Engineer: A leucine sits on a helix of the target, a GIY-YIG nuclease family protein from Chitinophaga, offering a hydrophobic foothold in a site rich in glutamates. The binder facing it is a nanobody, with residues numbered sequentially along each chain rather than by an antibody scheme.

The target is: MKSKKELKDAYRQMTFRMGVFRLRNKKDNRVWIHHSMDLDRAWNSVRLQLQSDRHPNAALQEDWNRLGEENFMYEIVEELEDTRDPAVDYKKEVQALYKLCLEELQPYQDRGYHQQKS

The starting nanobody is: EVQLVESGGGLVQPGGSLTLSCAASGFTFTPLFMAWYRQAPGKKRELVAGVFIGGSTDYMDSVKGRFTISRDNAKNSVYLQMNSLRAEDTAVYYCAAGVREGLFRLYWGQGTLVTVSS

Co-folded model of the target and the binder:
Amino acid sequence: MKSKKELKDAYRQMTFRMGVFRLRNKKDNRVWIHHSMDLDRAWNSVRLQLQSDRHPNAALQEDWNRLGEENFMYEIVEELEDTRDPAVDYKKEVQALYKLCLEELQPYQDRGYHQQKS
Amino acid sequence: EVQLVESGGGLVQPGGSLTLSCAASGFTFTPLFMAWYRQAPGKKRELVAGVFIGGSTDYMDSVKGRFTISRDNAKNSVYLQMNSLRAEDTAVYYCAAGVREGLFRLYWGQGTLVTVSS
Repeated sequence: MKSKKELKDAYRQMTFRMGVFRLRNKKDNRVWIHHSMDLDRAWNSVRLQLQSDRHPNAALQEDWNRLGEENFMYEIVEELEDTRDPAVDYKKEVQALYKLCLEELQPYQDRGYHQQKS
Repeated sequence: EVQLVESGGGLVQPGGSLTLSCAASGFTFTPLFMAWYRQAPGKKRELVAGVFIGGSTDYMDSVKGRFTISRDNAKNSVYLQMNSLRAEDTAVYYCAAGVREGLFRLYWGQGTLVTVSS
């Protein structure tokens, strides 16, 4: 039976990576980006949506269906350092980091699958 | 060693103005994101205004039109011009800088107190 200390140590060894990821079309380098509080699970969720023809981005879904999974790459764009600071709302910081990545990558038109607001 | 040093806080009457300054040093590369956060007693730190390395800005709704953020990349400095100050703007204001150092890391200053009171 594991002690409380051993259980706390196991939780400490579990790292939940948070940040921004992208799916990149290898043929034209167009990207679709999104944020996640768990980057390690994000790929499986997005892949299931695309494999099931249920991804909300129609242009990405169309290219996925036409080109196949082997022509797309899952990449971490930015990973936010988790300092376990109780004053920080990490969910909001990941969302702010996503805005930074949108500014940096400009994933619109021939650069990506997103549509500019305005 | 990375350092962020805030200045310009103080006591001001409602309707008044203050300029906050933050000088950043010890970074190898220009920060991708510089920002002002604030923390009132018993609350989490919240983003007030941010400015990206490319010059675009983001503001919380309650300060739009009253506060202006700007940065000087040559000096690694960020400024917050606060006009039409209100009692609810009372808080400790923190300078923050976001850099890509393997992970995306947020560095924080020690804070400067702004008190808006009659």

Analyst: That leucine is target Leu100. Every structure and outcome here is computed, so each verdict rests on a prediction and not on a measurement.

Engineer: With the starting nanobody as the baseline, is there any binding benefit from Arg105Leu?

Analyst: None. It's a large predicted liability. Arg105, in the binder's CDR3, lies against target Glu81 and forms a salt bridge with it. Leucine has no charge to offer, and the candidate has no reliable bound pose. The charge pair probably helps locate the loop, and arginine stays.

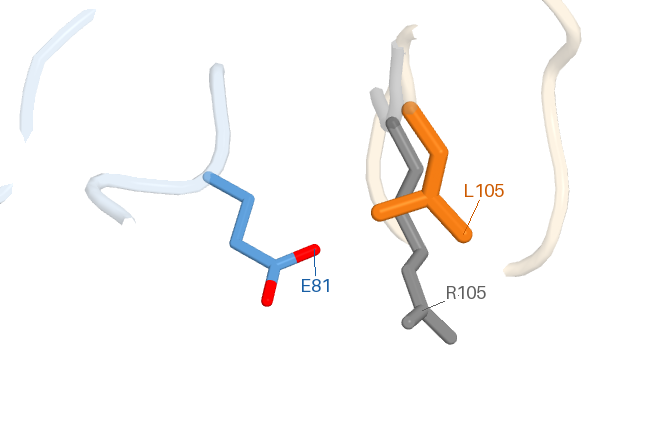
Arg105Leu beside target Glu81, with the old side chain in gray, the new one in orange and the target in blue. Throughout, dashed lines are the polar contacts of just the one model drawn; the description keeps to bonds found in a majority of the models.

Engineer: With Phe104Glu, does the binder become less sticky toward the target?

Analyst: Yes, far less sticky in the prediction. CDR3's Phe104 rests against target Glu78, Leu80, Leu97 and Leu100, while its backbone hydrogen-bonds to the backbone of target Glu79 and Glu81. With glutamate, no convincing complex emerges. A negative charge likely suits neither the leucines nor the acids beside them.

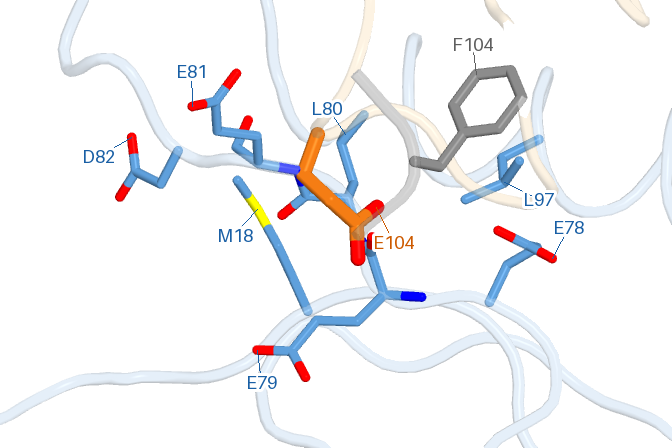
Phe104Glu laid onto the earlier pose, near target Glu78, Leu80, Glu81 and Leu97.

Engineer: Is binding preserved in the Phe104Tyr candidate?

Analyst: Preserved and improved, as modelled. Tyrosine keeps the backbone hydrogen bonds and still lies against target Leu80, Leu97 and Leu100, though the contact with target Glu78 drops away here. Its hydroxyl has no evident partner, so the contacts don't explain the gain. This candidate becomes the baseline.

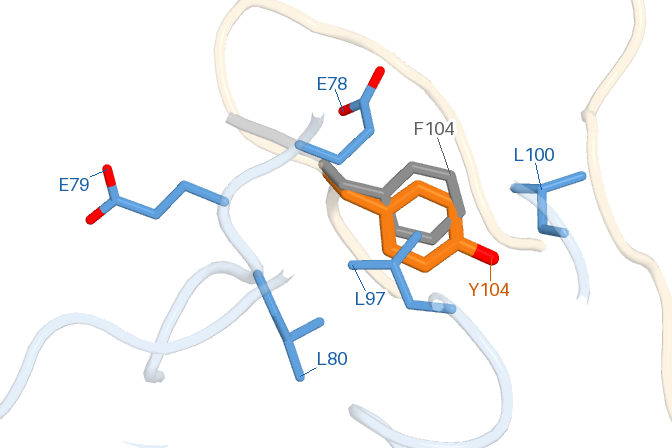
Phe104Tyr among target Glu78, Glu79, Leu80, Leu97 and Leu100.

Engineer: Does Leu106Arg weaken or strengthen binding?

Analyst: It weakens predicted binding sharply. Leu106 in CDR3 sits against target Glu93, whereas arginine pairs with target Glu104 and the nanobody adopts a different pose. The new salt bridge apparently cannot make up for leaving the original arrangement, so added positive charge is no sure gain even on an acidic target.

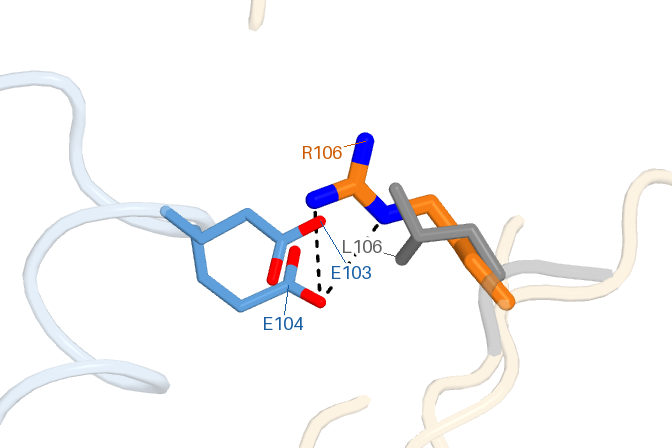
Leu106Arg near target Glu103 and Glu104, with the old binder laid onto the new pose.

Engineer: Pick the word for binding with Ser56Val: stronger or weaker?

Analyst: Weaker, by the prediction. Ser56 in CDR2 hydrogen-bonds to target Glu103. Valine touches that glutamate but has no hydroxyl to donate a bond, and binder Phe52 loses its own contact with it. The carboxylate seems to prefer a polar partner here.

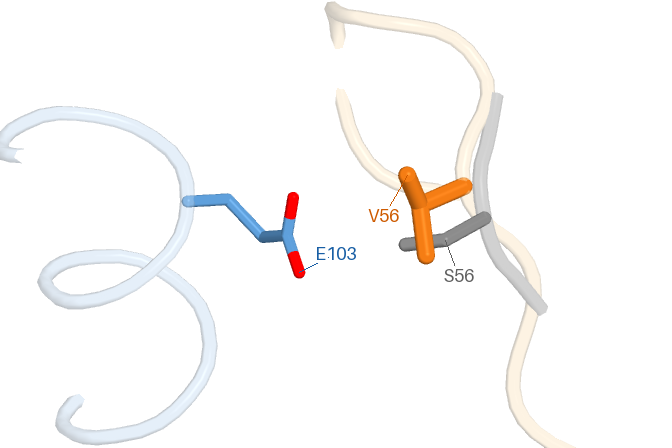
Ser56Val next to target Glu103.

Engineer: Any benefit from Ser56His+Tyr104Arg?

Analyst: None. The pair is a severe computed liability, with no dependable pose. It replaces both the serine that bonds to target Glu103 and the ring that covers the target's leucines. Putting a charge on that hydrophobic patch is a plausible cost, but the effects of the two substitutions can't be separated.

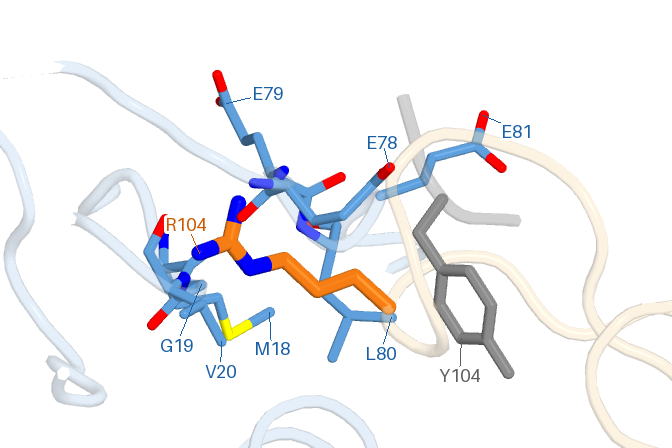
Tyr104Arg laid onto the earlier pose, near target Met18, Val20, Glu78 and Leu80.

Engineer: Does Leu103Phe+Tyr104Leu make the binder less sticky?

Analyst: Yes, it's predicted to be much less sticky. In the baseline, CDR3's Leu103 lies along target Glu79 and Glu81, next to the binder's tyrosine. This candidate effectively moves the aromatic ring back one position, and its placement on the target becomes uncertain. The ring may be needed exactly where it is, though either substitution could contribute.

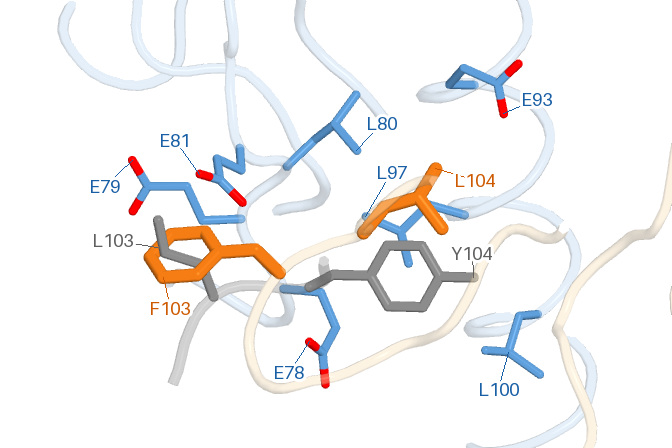
Leu103Phe+Tyr104Leu with target Glu79, Leu80, Glu81, Leu97 and Leu100.

Engineer: Is binding preserved with Tyr104Lys?

Analyst: No, expected binding is greatly reduced, and no trustworthy pose remains. Lysine might seem a match for the target's nearby Glu78 and Glu79, but the tyrosine side chain mostly meets leucines. A flexible, charged chain is presumably a poor replacement for a broad ring on that surface.

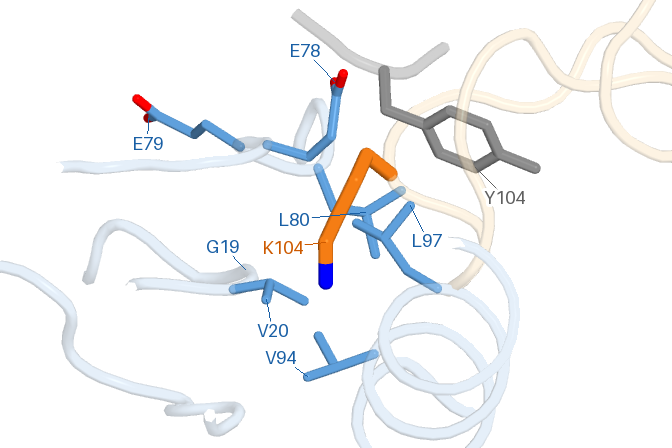
Tyr104Lys laid onto the earlier pose, near target Glu78, Glu79, Leu80 and Leu97.

Engineer: Does Tyr104Pro weaken or strengthen it?

Analyst: It weakens modelled binding greatly, leaving the complex unresolved. Proline removes the aromatic ring, restricts the backbone and lacks an amide hydrogen. It probably disrupts both the packing on the target's leucines and the backbone pairing with target Glu79 and Glu81.

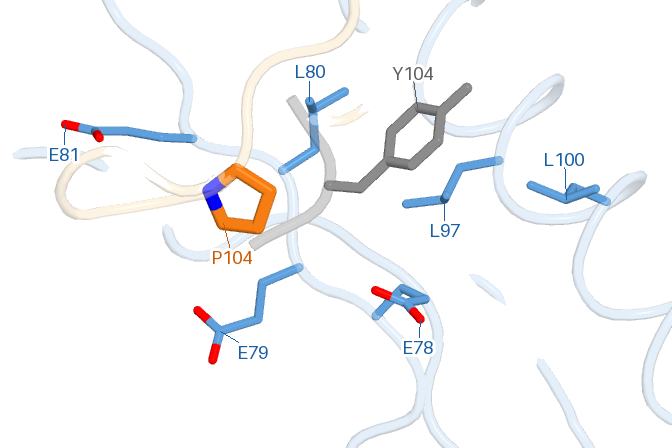
Tyr104Pro with target Glu78 through Glu81, Leu97 and Leu100.

Engineer: Stronger or weaker for Ser56Asp+Arg105Leu?

Analyst: Far weaker in the prediction, again without a credible pose. Arg105Leu removes the salt bridge to target Glu81 and is already damaging alone in the starting nanobody. Aspartate may also repel target Glu103 where serine bonds to it, but its share is unknown. The baseline still carries only Phe104Tyr.

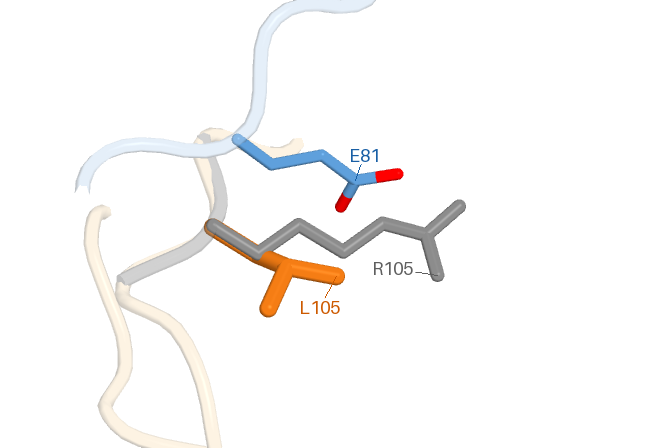
The Arg105Leu substitution beside target Glu81.

Engineer: Any binding benefit from Phe29Ser+Leu103Lys?

Analyst: Yes, a predicted benefit, and both enter the baseline. Lysine keeps leucine's contacts with target Glu79 and Glu81 and adds a salt bridge to Glu79. Elsewhere, the binder's framework Arg45 gains a salt bridge to target Asp85. Position 29 in CDR1 makes no lasting target contact as either residue. Because the substitutions arrive together, this comparison credits neither one alone.

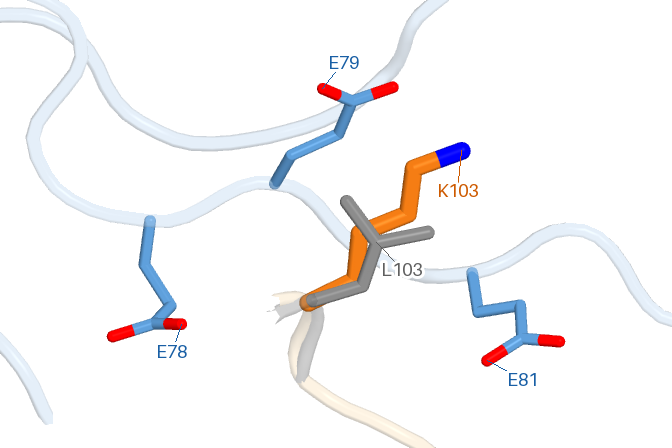
Leu103Lys alongside target Glu78, Glu79 and Glu81.

Engineer: With Phe52Ser, does the binder become less sticky?

Analyst: No, it's predicted to become stickier. Phe52 in CDR2 leans on target Leu100 and Glu103, while serine hydrogen-bonds to that glutamate. In the binder's CDR1, Phe33 takes over from Leu32 against target Leu100. A small polar residue seems to satisfy the acid while leaving room for another ring to cover the leucine. Ser52 joins the baseline.

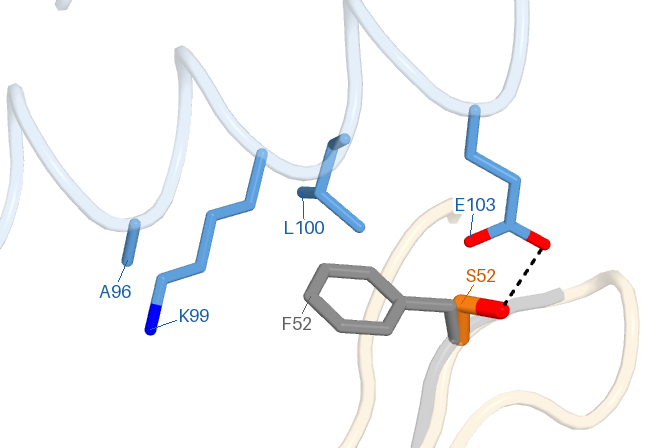
Phe52Ser facing target Ala96, Lys99, Leu100 and Glu103.

Engineer: Is binding preserved in the Gly54His candidate?

Analyst: Yes, essentially preserved, as computed. Gly54 in CDR2 only grazes target Glu103, and histidine settles against it. The added contact brings no clear advantage, so the baseline keeps glycine.

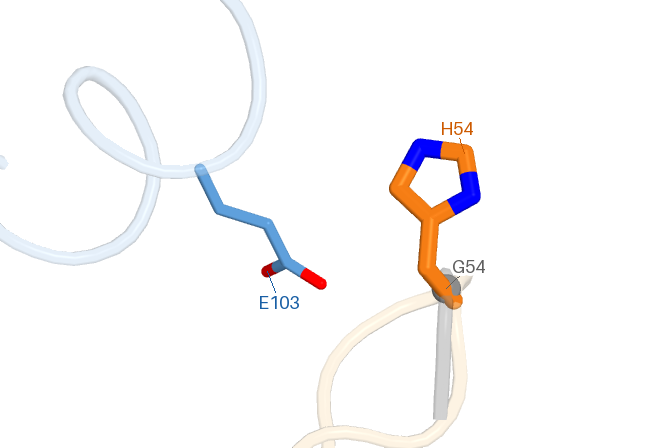
Gly54His next to target Glu103.

Engineer: Does Tyr104Ile weaken or strengthen binding?

Analyst: It weakens predicted binding by a wide margin. Isoleucine retains the backbone hydrogen bonds and the contacts that tyrosine makes in this baseline with target Glu78, Leu80 and Leu97, but it misses target Leu100. Binder Leu32 now touches that leucine, and binder Leu106 meets target Leu80, without rescuing the candidate. Hydrophobicity alone appears insufficient, and the ring's reach and shape probably matter.

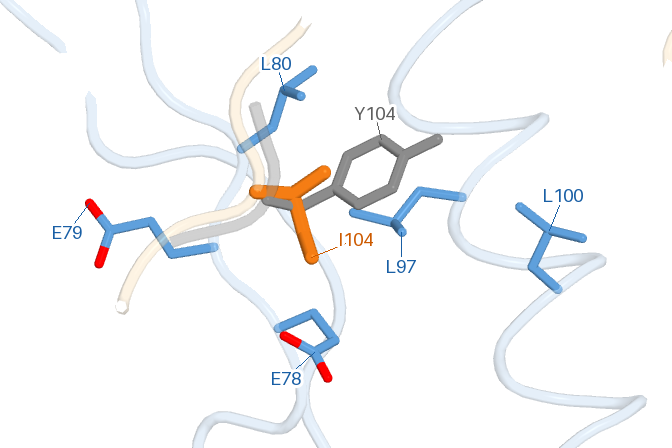
Tyr104Ile among target Glu78, Glu79, Leu80, Leu97 and Leu100.

Engineer: Which word fits Asp58Glu: stronger or weaker?

Analyst: Neither; modelled binding is about equal. Either acid at this CDR2 position forms a salt bridge with target Lys99, whose flexible side chain likely accommodates the difference in length. Aspartate stays.

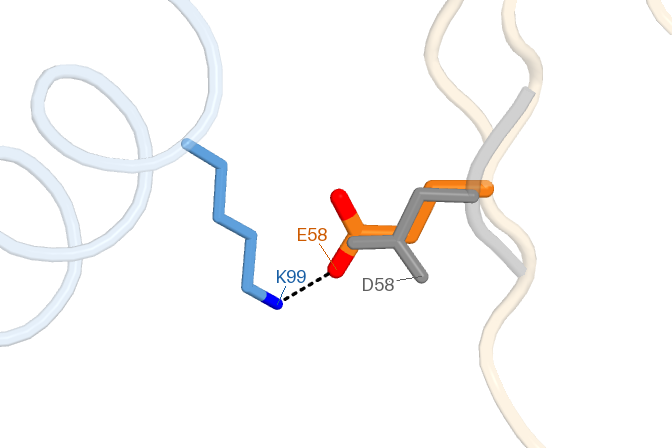
Asp58Glu opposite target Lys99.

Engineer: Any benefit from Phe33Met?

Analyst: No predicted benefit, and no harm. Methionine covers target Leu100 as phenylalanine does, suggesting that this CDR1 position can do without a ring. The salt bridge from binder Arg45 to target Asp85 disappears with no evident net cost. The baseline keeps phenylalanine.

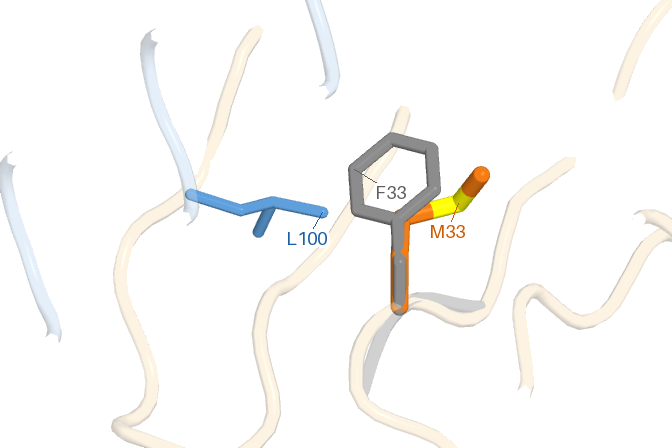
Phe33Met beside target Leu100.

Engineer: Does Ser52Tyr leave the binder less sticky?

Analyst: Yes, less sticky by the prediction, so serine stays. Tyrosine spreads over target Lys99, Leu100 and Glu103, but serine's hydrogen bond to Glu103 is gone. Binder Phe33 also gives up target Leu100 to binder Leu32. This resembles the arrangement with phenylalanine at 52, supporting the idea that a bulky ring suits this spot less well even though it touches more of the target.

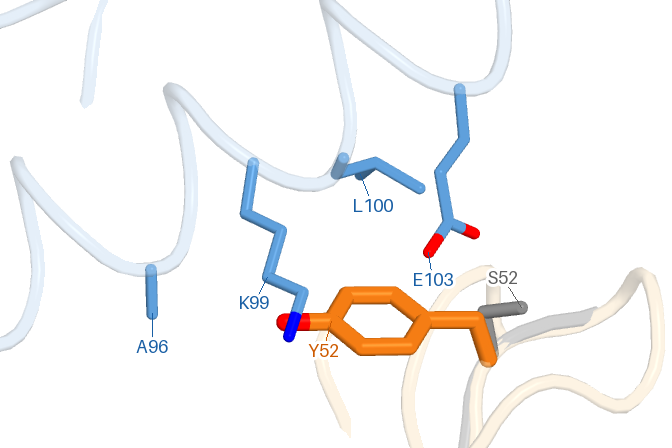
Ser52Tyr facing target Ala96, Lys99, Leu100 and Glu103.

Engineer: Is binding preserved with Lys103Leu?

Analyst: Yes, predicted binding is essentially preserved, and the baseline keeps lysine. Leucine still lies along target Glu79 and Glu81 without the salt bridge, while binder Leu106 gains a contact with target Leu80. The bridge therefore looks dispensable here. That leaves room for Phe29Ser to account for the earlier joint gain, but it is never tested alone and has no steady contact to explain an effect.

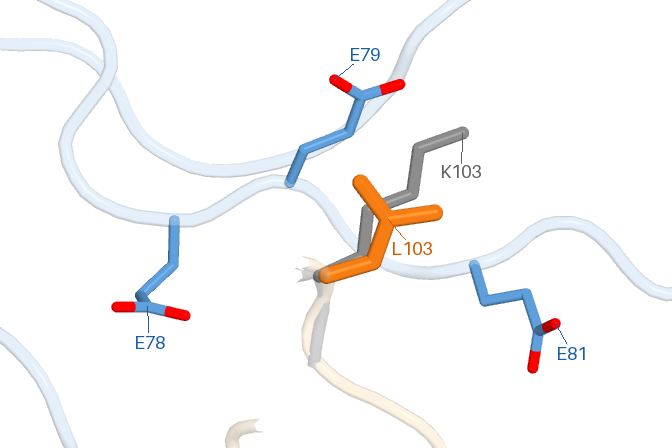
Lys103Leu alongside target Glu78, Glu79 and Glu81.

Engineer: Which candidate ranks best overall?

Analyst: The one carrying Phe29Ser+Phe52Ser+Leu103Lys+Phe104Tyr. Its predicted binding is far better than that of the starting nanobody, and its interface is modelled with confidence.

Its sequence is: EVQLVESGGGLVQPGGSLTLSCAASGFTSTPLFMAWYRQAPGKKRELVAGVSIGGSTDYMDSVKGRFTISRDNAKNSVYLQMNSLRAEDTAVYYCAAGVREGKYRLYWGQGTLVTVSS

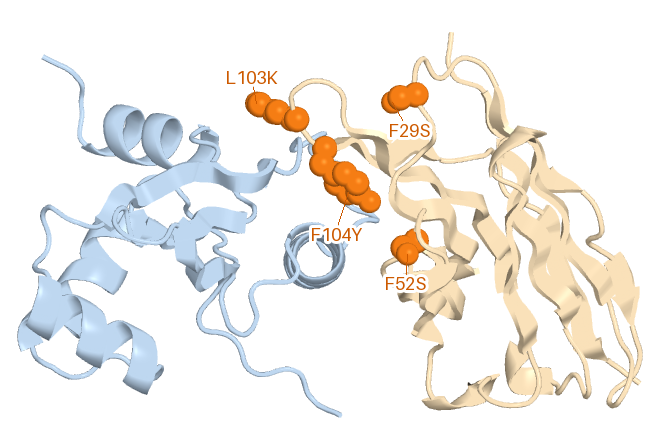
The whole final complex, with the target in pale blue, the binder in pale orange and the side chains that differ from the start as orange spheres.

Engineer: What does this target want from a binder?

Analyst: The predictions favor an aromatic ring at binder position 104, tyrosine ahead of phenylalanine, spanning target Leu80, Leu97 and Leu100 while its backbone pairs with target Glu79 and Glu81. Beside it, they favor binder Arg105 against target Glu81 and binder Leu106 against target Glu93.

Along the target helix, they favor small hydrogen-bond donors at binder positions 52 and 56, both facing target Glu103. Binder position 33 can cover target Leu100 with phenylalanine or methionine, and position 58 can meet target Lys99 with either acid. Binder position 54 accepts glycine or histidine, and 103 accepts lysine or leucine.

The modelled interface also has binder Arg100 bridging target Glu78 and Glu104. In the binder's framework, Tyr37 hydrogen-bonds to target Glu93, and Lys44, Arg45 and Trp108 meet the target loop from Asp85 to Asp89. No candidate varies those positions, so their preferences are untested.

The predictions disfavor a charged residue, proline or isoleucine at binder position 104, leucine at 105, arginine at 106, valine at 56 and a bulky ring at 52. On this acidic site, they favor keeping the target's leucines under hydrophobic side chains and placing polar groups where they can reach a partner without shifting the pose.